Client: The target is a bacterial DUF433 domain-containing protein, with this sequence: MSISIVAEPAPLTVDADGVIRVGGTRVTLDTIVAAFLDGATAEEIAQQYPSLDLADIYAAISYYLRHRPEVEAYLQQRRRLAEEVRRENERRFAPHGVRARLLARRQRRG

The starting antibody Fv is: VH: EVQLVESGGGLVQPGGSLRLSCAASGFDFSLYTISWVRQAPGKGLEWVASIAPANGNTDYADSVKGRFTISADTSKNTAYLQMNSLRAEDTAVYYCARSLPEVYLLTLWGQGTLVTVSS VL: DIQMTQSPSSLSASVGDRVTITCRASQDIDNFLAWYQQKPGKAPKLLIYSAKNLESGVPSRFSGSGSGTDFTLTISSLQPEDFATYYCQQLESSPYTFGQGTKVEIK

Co-folded model of the target and the binder:
Amino acid sequence: MSISIVAEPAPLTVDADGVIRVGGTRVTLDTIVAAFLDGATAEEIAQQYPSLDLADIYAAISYYLRHRPEVEAYLQQRRRLAEEVRRENERRFAPHGVRARLLARRQRRG
Amino acid sequence: EVQLVESGGGLVQPGGSLRLSCAASGFDFSLYTISWVRQAPGKGLEWVASIAPANGNTDYADSVKGRFTISADTSKNTAYLQMNSLRAEDTAVYYCARSLPEVYLLTLWGQGTLVTVSS
Amino acid sequence: DIQMTQSPSSLSASVGDRVTITCRASQDIDNFLAWYQQKPGKAPKLLIYSAKNLESGVPSRFSGSGSGTDFTLTISSLQPEDFATYYCQQLESSPYTFGQGTKVEIK
Repeated sequence: MSISIVAEPAPLTVDADGVIRVGGTRVTLDTIVAAFLDGATAEEIAQQYPSLDLADIYAAISYYLRHRPEVEAYLQQRRRLAEEVRRENERRFAPHGVRARLLARRQRRG
Repeated sequence: EVQLVESGGGLVQPGGSLRLSCAASGFDFSLYTISWVRQAPGKGLEWVASIAPANGNTDYADSVKGRFTISADTSKNTAYLQMNSLRAEDTAVYYCARSLPEVYLLTLWGQGTLVTVSS
Repeated sequence: DIQMTQSPSSLSASVGDRVTITCRASQDIDNFLAWYQQKPGKAPKLLIYSAKNLESGVPSRFSGSGSGTDFTLTISSLQPEDFATYYCQQLESSPYTFGQGTKVEIK
């Protein structure tokens, strides 16, 4: 008996806004990579996101590990958009509590 | 093996047209943005155009806007650059390269194809 | 458009030298900057992304620094294979412009 090695496409799709989603779900590549870097196992991630297939979680992590510059640059640009929203909110709310809200956002992101 | 291969370069007279191809193998290019970057002989790198097949977005450098058209055929895993109204300053090696969408960090490059626009 | 100005445009150096190349952006680009190496007749190769992160397989003698508008690529001990042209590229906003290049030649 021999094993036939077949290339399988990464379970990643790009939506109309340029956001990479995993396994045909609305869960983003950002979410999977962030959880992985925080030390979560693929099994723990599957428990948090029941819509995801465990194999798709492992494949997303594998894609990240094999394509780190591309994915890190992608995640950085997504963080750039979030930072622009933060700066706009900062201008709108400068005399009131904006620093505290921004610090809370940074803690959740990182 | 993961690669991009350009083809279609050659000698063409000013005002002429040429179509370049960028064939992707080893990956589904619909996940990526495909960019054309050119380099005139002895000169630096200049971004020319990009396409994201997944959402249909295209973008062009001002120097080629209205003359060049980037397109993709996902069934052939191939991007194209249609170059019309060619000028001498379009003479360059044309590279295709890939990035994730909206990023333009070019981690995979083809080897380039030479376009010479000369009388 | 964001202009990227590299300095110097060329330099001559010996194996073992420390080489420093600078790149200045016409406006703040945070750390959205990449460095590429190109040898004659070859496509560019990514060296550094996000201003200071080495691409996989890039020797540790390469390093990047800077943020905002002023960035530096350093080769701590130049090797024979490092004689090439180096380009920076800003990745803050379209068009994602390159610097004009810095040619590093053998002295």

Consultant: Every structure and every change in binding discussed here is predicted, and none is measured.

Client: With each chain numbered sequentially, H: for heavy and L: for light, the first candidate changes L:asparagine 53 to isoleucine in CDR-L2. Would you estimate that it improves, impairs or maintains binding?

Consultant: It likely impairs binding, so the starting design remains our reference, the best so far. A polar amide gives way to a branched hydrocarbon, but neither design has a reliable placement on the target, so contacts cannot explain the result.

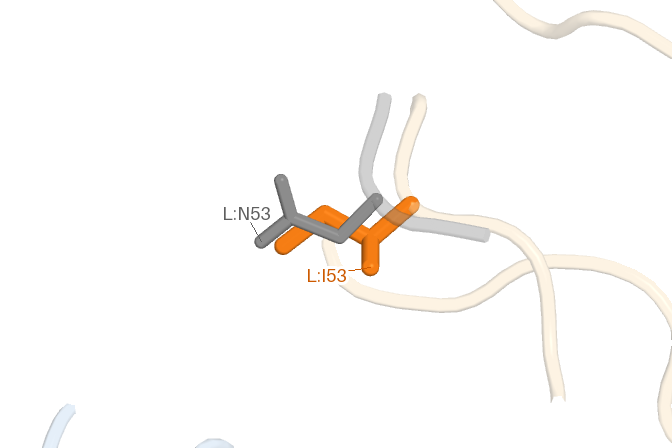
L:asparagine 53 to isoleucine, with the old side chain gray and the new one orange; target residues, blue in these close-ups, are too distant to appear here. Here and below, any dashes link polar atoms that lie close in one sampled model; only those that persist from model to model count as bonds in the text.

Client: How would you categorise H:threonine 107 to glutamate in CDR-H3: predicted to enhance affinity, reduce it or leave it alone?

Consultant: Predicted to reduce it. A small hydroxyl-bearing side chain becomes longer and negatively charged. How the antibody docks is uncertain before and after, so I cannot say whether size or charge matters.

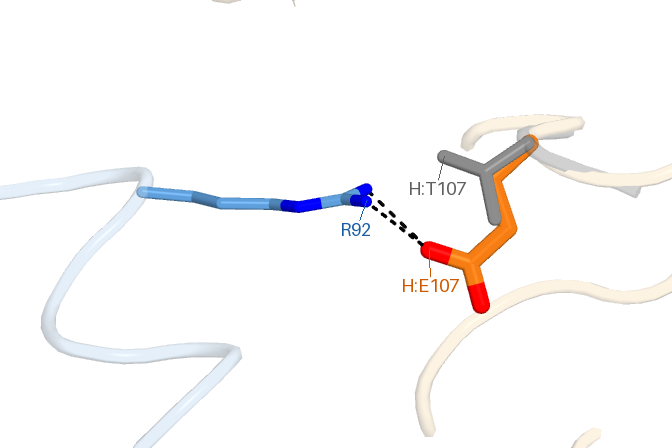
H:threonine 107 to glutamate with target Arg92, the old binder laid onto the new pose.

Client: If H:arginine 98 to leucine in CDR-H3 were the only difference from the reference, would predicted binding remain the same?

Consultant: No, it is expected to decrease. Leucine gives up arginine's positive charge and hydrogen-bond donors. Neither model settles on a binding position, so this comparison identifies no lost partner.

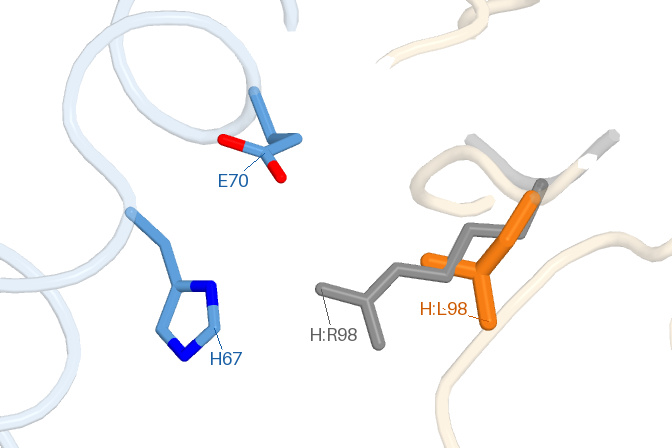
H:arginine 98 to leucine, with target His67 and Glu70.

Client: Suppose H:alanine 54 to valine in CDR-H2 comes together with L:serine 50 to lysine in CDR-L2. Is the antibody then predicted to be a poorer binder?

Consultant: Yes, the prediction is for a poorer one. Both small residues grow, and one gains a positive charge. With simultaneous substitutions and no dependable interface, neither can be singled out.

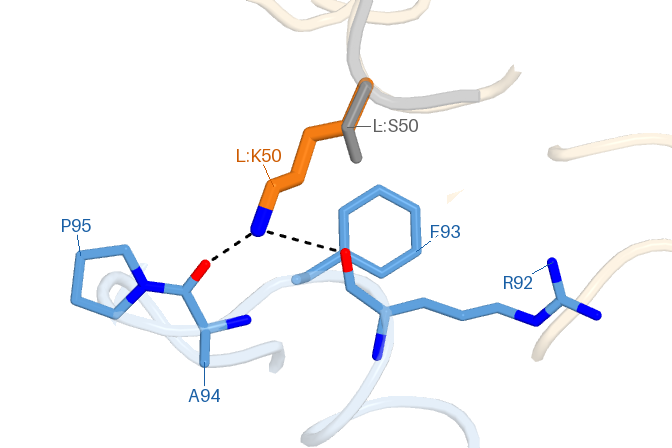
L:serine 50 to lysine with target Arg92, Phe93, Ala94 and Pro95, the old binder laid onto the new pose.

Client: What is your estimate for H:tyrosine 32 to glutamate in CDR-H1?

Consultant: It is predicted to impair binding. An aromatic ring and its hydroxyl are exchanged for a carboxylate, which is generally costly to bury. The docking is still unresolved, however, and so is the cause.

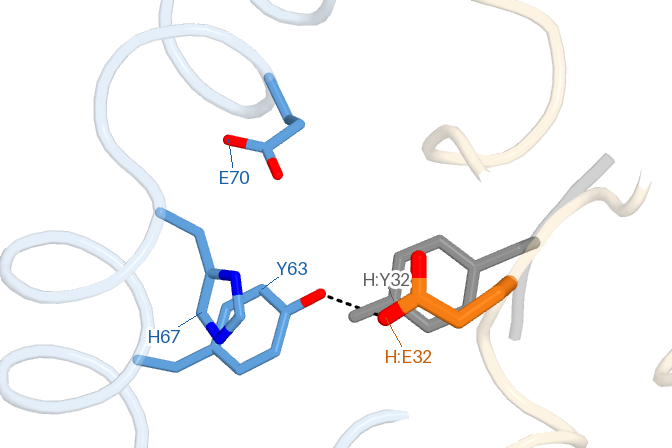
H:tyrosine 32 to glutamate, with target Tyr63, His67 and Glu70.

Client: Which category fits L:phenylalanine 32 to tyrosine in CDR-L1, combined with L:tyrosine 49 to arginine in the framework?

Consultant: Affinity-reducing, by prediction. One ring gains a hydroxyl while another is replaced by a flexible, charged side chain. Their effects cannot be separated, and there are no trustworthy contacts to compare.

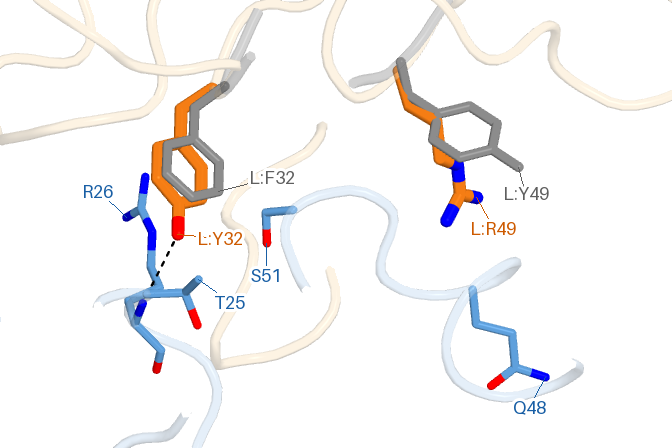
L:phenylalanine 32 to tyrosine and L:tyrosine 49 to arginine with target Thr25, Arg26, Gln48 and Ser51, the old binder laid onto the new pose.

Client: With only H:leucine 105 to proline, in CDR-H3, would computed binding stay the same?

Consultant: No, computed binding falls, and the starting design is still the reference. Proline restricts the backbone and offers less hydrophobic reach than leucine. Either could matter, but both complexes are too uncertain to tell.

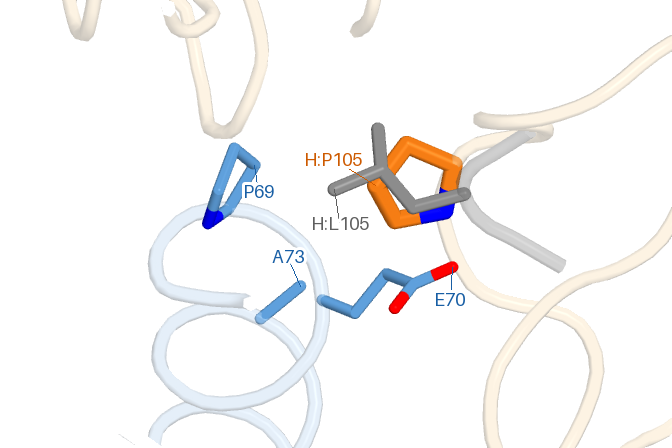
H:leucine 105 to proline, with target Pro69, Glu70 and Ala73.

Client: Suppose we have L:tyrosine 96 to tryptophan in CDR-L3. Would you expect a poorer binder?

Consultant: No, a better one is predicted, and this candidate becomes the reference. The antibody now takes up a well-defined position on the target, although L:Trp96 itself makes no persistent contact with it. This position usually lies where the heavy and light domains meet, so the larger ring may support the binding loops from behind. That is only an inference.

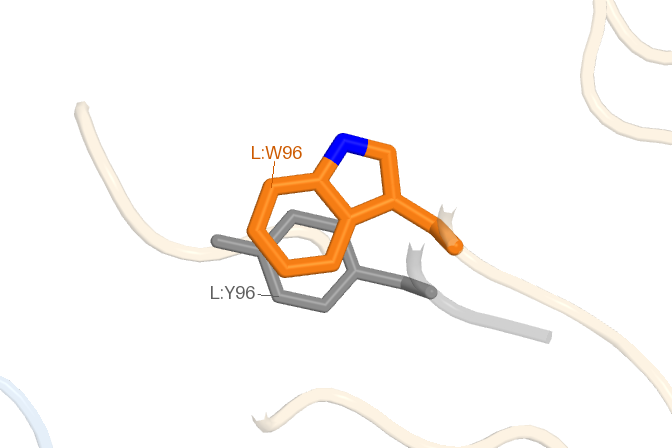
L:tyrosine 96 to tryptophan, with no target residue near enough to draw.

Client: Does L:glutamate 92 to methionine, also in CDR-L3, improve, impair or maintain predicted binding?

Consultant: It likely impairs it, so the substitution is set aside. In the reference, L:Glu92 forms a salt bridge with target Arg80. Neutral methionine cannot make that charge pair, and the candidate no longer docks convincingly. The bridge may help hold this particular design in place.

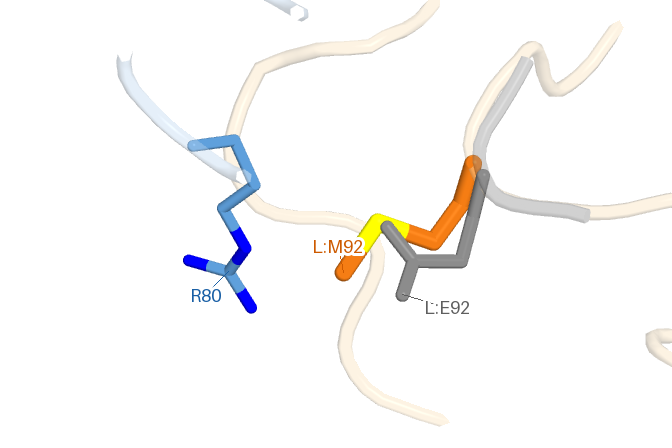
L:glutamate 92 to methionine, with target Arg80.

Client: How would you classify L:phenylalanine 32 to histidine in CDR-L1?

Consultant: As strongly affinity-reducing in the prediction. L:Phe32 rests against target Gln76, Gln77 and Arg80, along one helix, and with histidine the binding position becomes uncertain. Those target residues have polar tips, but their carbon stems and flat end groups make a good surface for a phenyl ring. A smaller, more polar ring plausibly covers it less well.

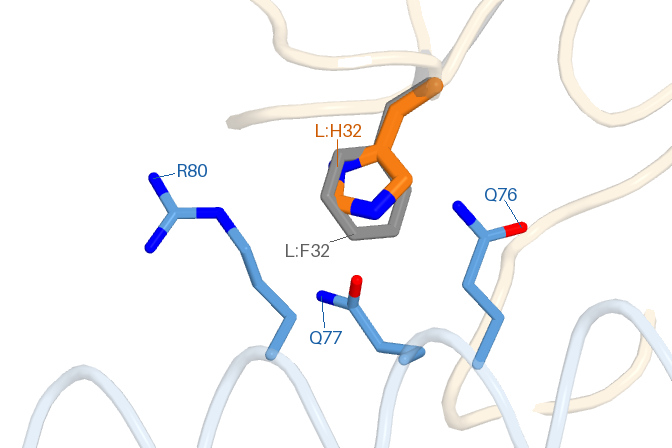
L:phenylalanine 32 to histidine with target Gln76, Gln77 and Arg80, the variant laid onto the earlier design's pose.

Client: If the sole difference were L:phenylalanine 32 to isoleucine instead, would modelled binding be unchanged?

Consultant: No, it is predicted to decrease, so L:Phe32 stays. Once more, the ring's packing on the helix gives way to an ill-defined complex. Isoleucine is hydrophobic but branched, which suggests that the site favors a broad, flat shape as well as a nonpolar surface.

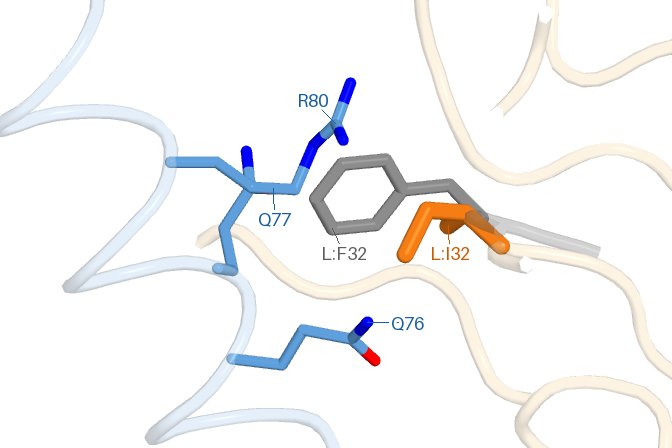
L:phenylalanine 32 to isoleucine, with target Gln76, Gln77 and Arg80.

Client: Suppose CDR-H3 carries H:tyrosine 104 to glycine. Is that a poorer binder in the model?

Consultant: No, it is modelled as a better one and becomes the reference, with L:Trp96 retained. Neither the tyrosine nor the glycine holds a consistent contact with the target, but nearby H:Pro101 gains packing against target Ile20. Removing the bulky ring and freeing the backbone may let the loop seat its other residues better.

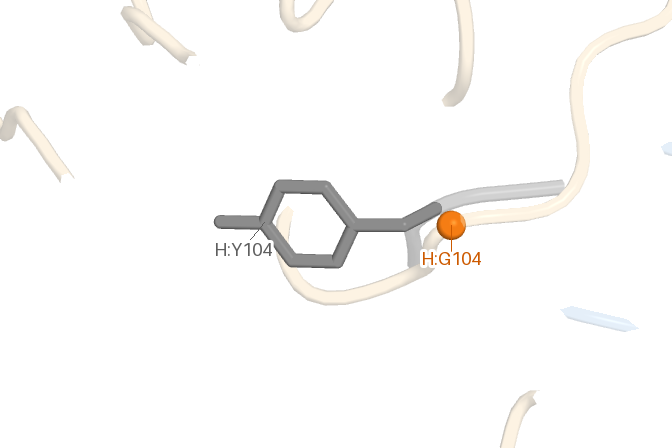
H:tyrosine 104 to glycine, with no target residue within drawing range.

Client: What do you estimate for L:tyrosine 49 to isoleucine in the framework?

Consultant: It is expected to impair binding, so the reference stands. L:Tyr49 lies against target Pro69 and Glu72 and hydrogen-bonds to that glutamate. Isoleucine keeps only the contact with the proline, which L:Glu55 now also touches. Losing the ring's reach and its hydroxyl probably costs more than that extra packing returns.

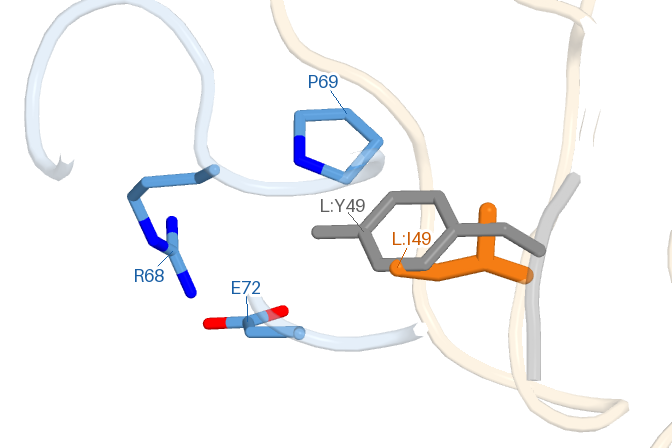
L:tyrosine 49 to isoleucine, with target Arg68, Pro69 and Glu72.

Client: How would you categorise L:asparagine 53 to isoleucine together with L:glutamate 92 to methionine?

Consultant: The pair is predicted to enhance affinity, and both substitutions enter the reference. L:Ile53 only grazes target Glu72, as the asparagine does. L:Met92 gives up the salt bridge but still lies against target Arg80, and its backbone hydrogen-bonds with target Gln77 and Arg80. Relative to the preceding reference, L:Phe32 picks up packing on target Gln77, while H:Pro101 loses its contact with target Ile20.

The new hydrogen bonds may outweigh the lost charge pair, but neither substitution can take the credit alone. Each fares worse singly in an earlier design lacking H:Gly104, so the gain could depend on their pairing, on that changed background, or on both.

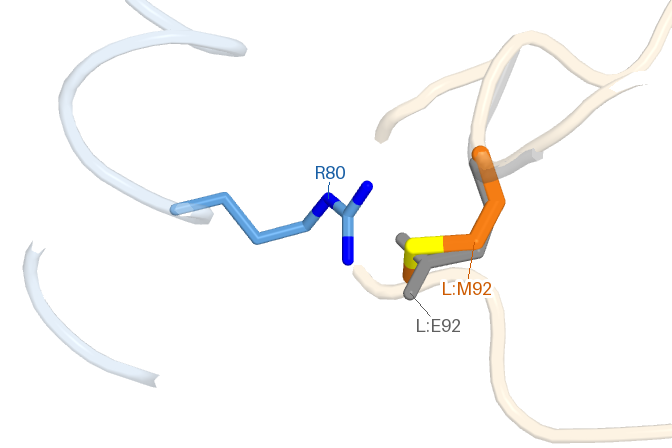
L:glutamate 92 to methionine, with target Arg80.

Client: If H:alanine 52 to asparagine in CDR-H2 were the only difference, would binding remain the same?

Consultant: Yes, it is predicted to stay about the same, and the reference keeps alanine. H:Ala52 has no lasting target contact, and the longer asparagine merely brushes target Val14, apparently too lightly to matter.

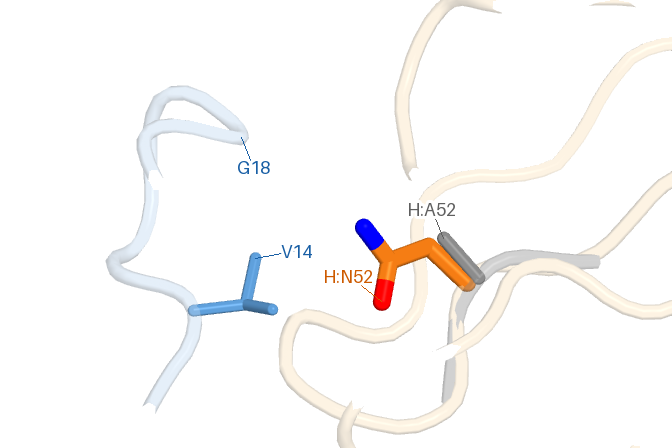
H:alanine 52 to asparagine, with target Val14 and Gly18.

Client: Suppose H:glutamate 102 to glycine is present in CDR-H3. Does the antibody become a poorer binder?

Consultant: No, it is predicted to be a better one, and it becomes the reference. Both residues only skim target Gln77, so contacts do not explain the gain. Shedding a charge or loosening the loop might help.

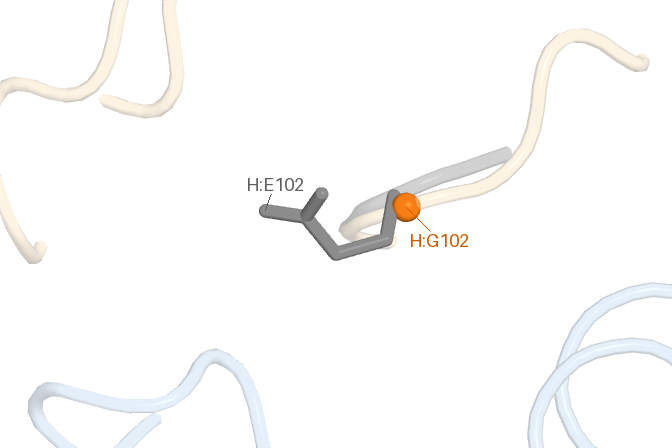
H:glutamate 102 to glycine, with no target residue close enough to show.

Client: Which design is best overall?

Consultant: That last candidate, carrying H:Gly102, H:Gly104, L:Ile53, L:Met92 and L:Trp96. It is predicted to bind far better than the start, through a confidently modelled interface. Its sequence is: VH: EVQLVESGGGLVQPGGSLRLSCAASGFDFSLYTISWVRQAPGKGLEWVASIAPANGNTDYADSVKGRFTISADTSKNTAYLQMNSLRAEDTAVYYCARSLPGVGLLTLWGQGTLVTVSS VL: DIQMTQSPSSLSASVGDRVTITCRASQDIDNFLAWYQQKPGKAPKLLIYSAKILESGVPSRFSGSGSGTDFTLTISSLQPEDFATYYCQQLMSSPWTFGQGTKVEIK

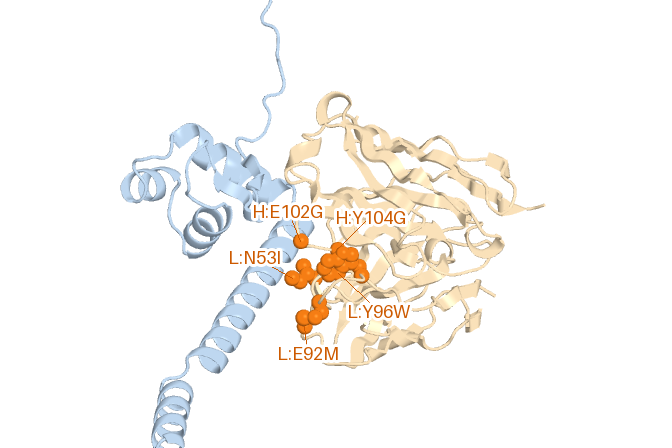
The whole final complex, with the target pale blue, the binder pale orange and the side chains that differ from the start as orange spheres.

Client: What does this target want from a binder?

Consultant: The predictions favor nonpolar heavy-chain residues covering its strand and helix surfaces. H:Leu31 meets target Leu12, Ile20 and Tyr63, while H:Ala54 and H:Pro101 meet target Val14. H:Leu100, H:Val103 and H:Leu105 cover the helical stretch from target Pro69 to Tyr74. Polar partners complete the patch: target Glu70 takes a salt bridge from H:Arg98 and a hydrogen bond from H:Thr107, H:Tyr32 bonds to target Tyr63, and H:Asn55 to the backbone of target Ala16.

On the light chain, they favor a flat, nonpolar ring at L:32, tyrosine at L:49 for target Pro69 and Glu72, and small hydrogen-bonding residues at L:31 and L:50 for target Gln76. L:Met92 engages target Gln77 and Arg80, but is favored only in designs that also carry L:Ile53 and H:Gly104. Tryptophan at L:96 and glycine at H:102 and H:104 help with little or no direct contact, perhaps by shaping the loops.

The predictions argue against histidine or isoleucine at L:32 and isoleucine at L:49. They also disfavor glutamate at H:32 or H:107, leucine at H:98 and proline at H:105, though those results come from designs whose docking is uncertain.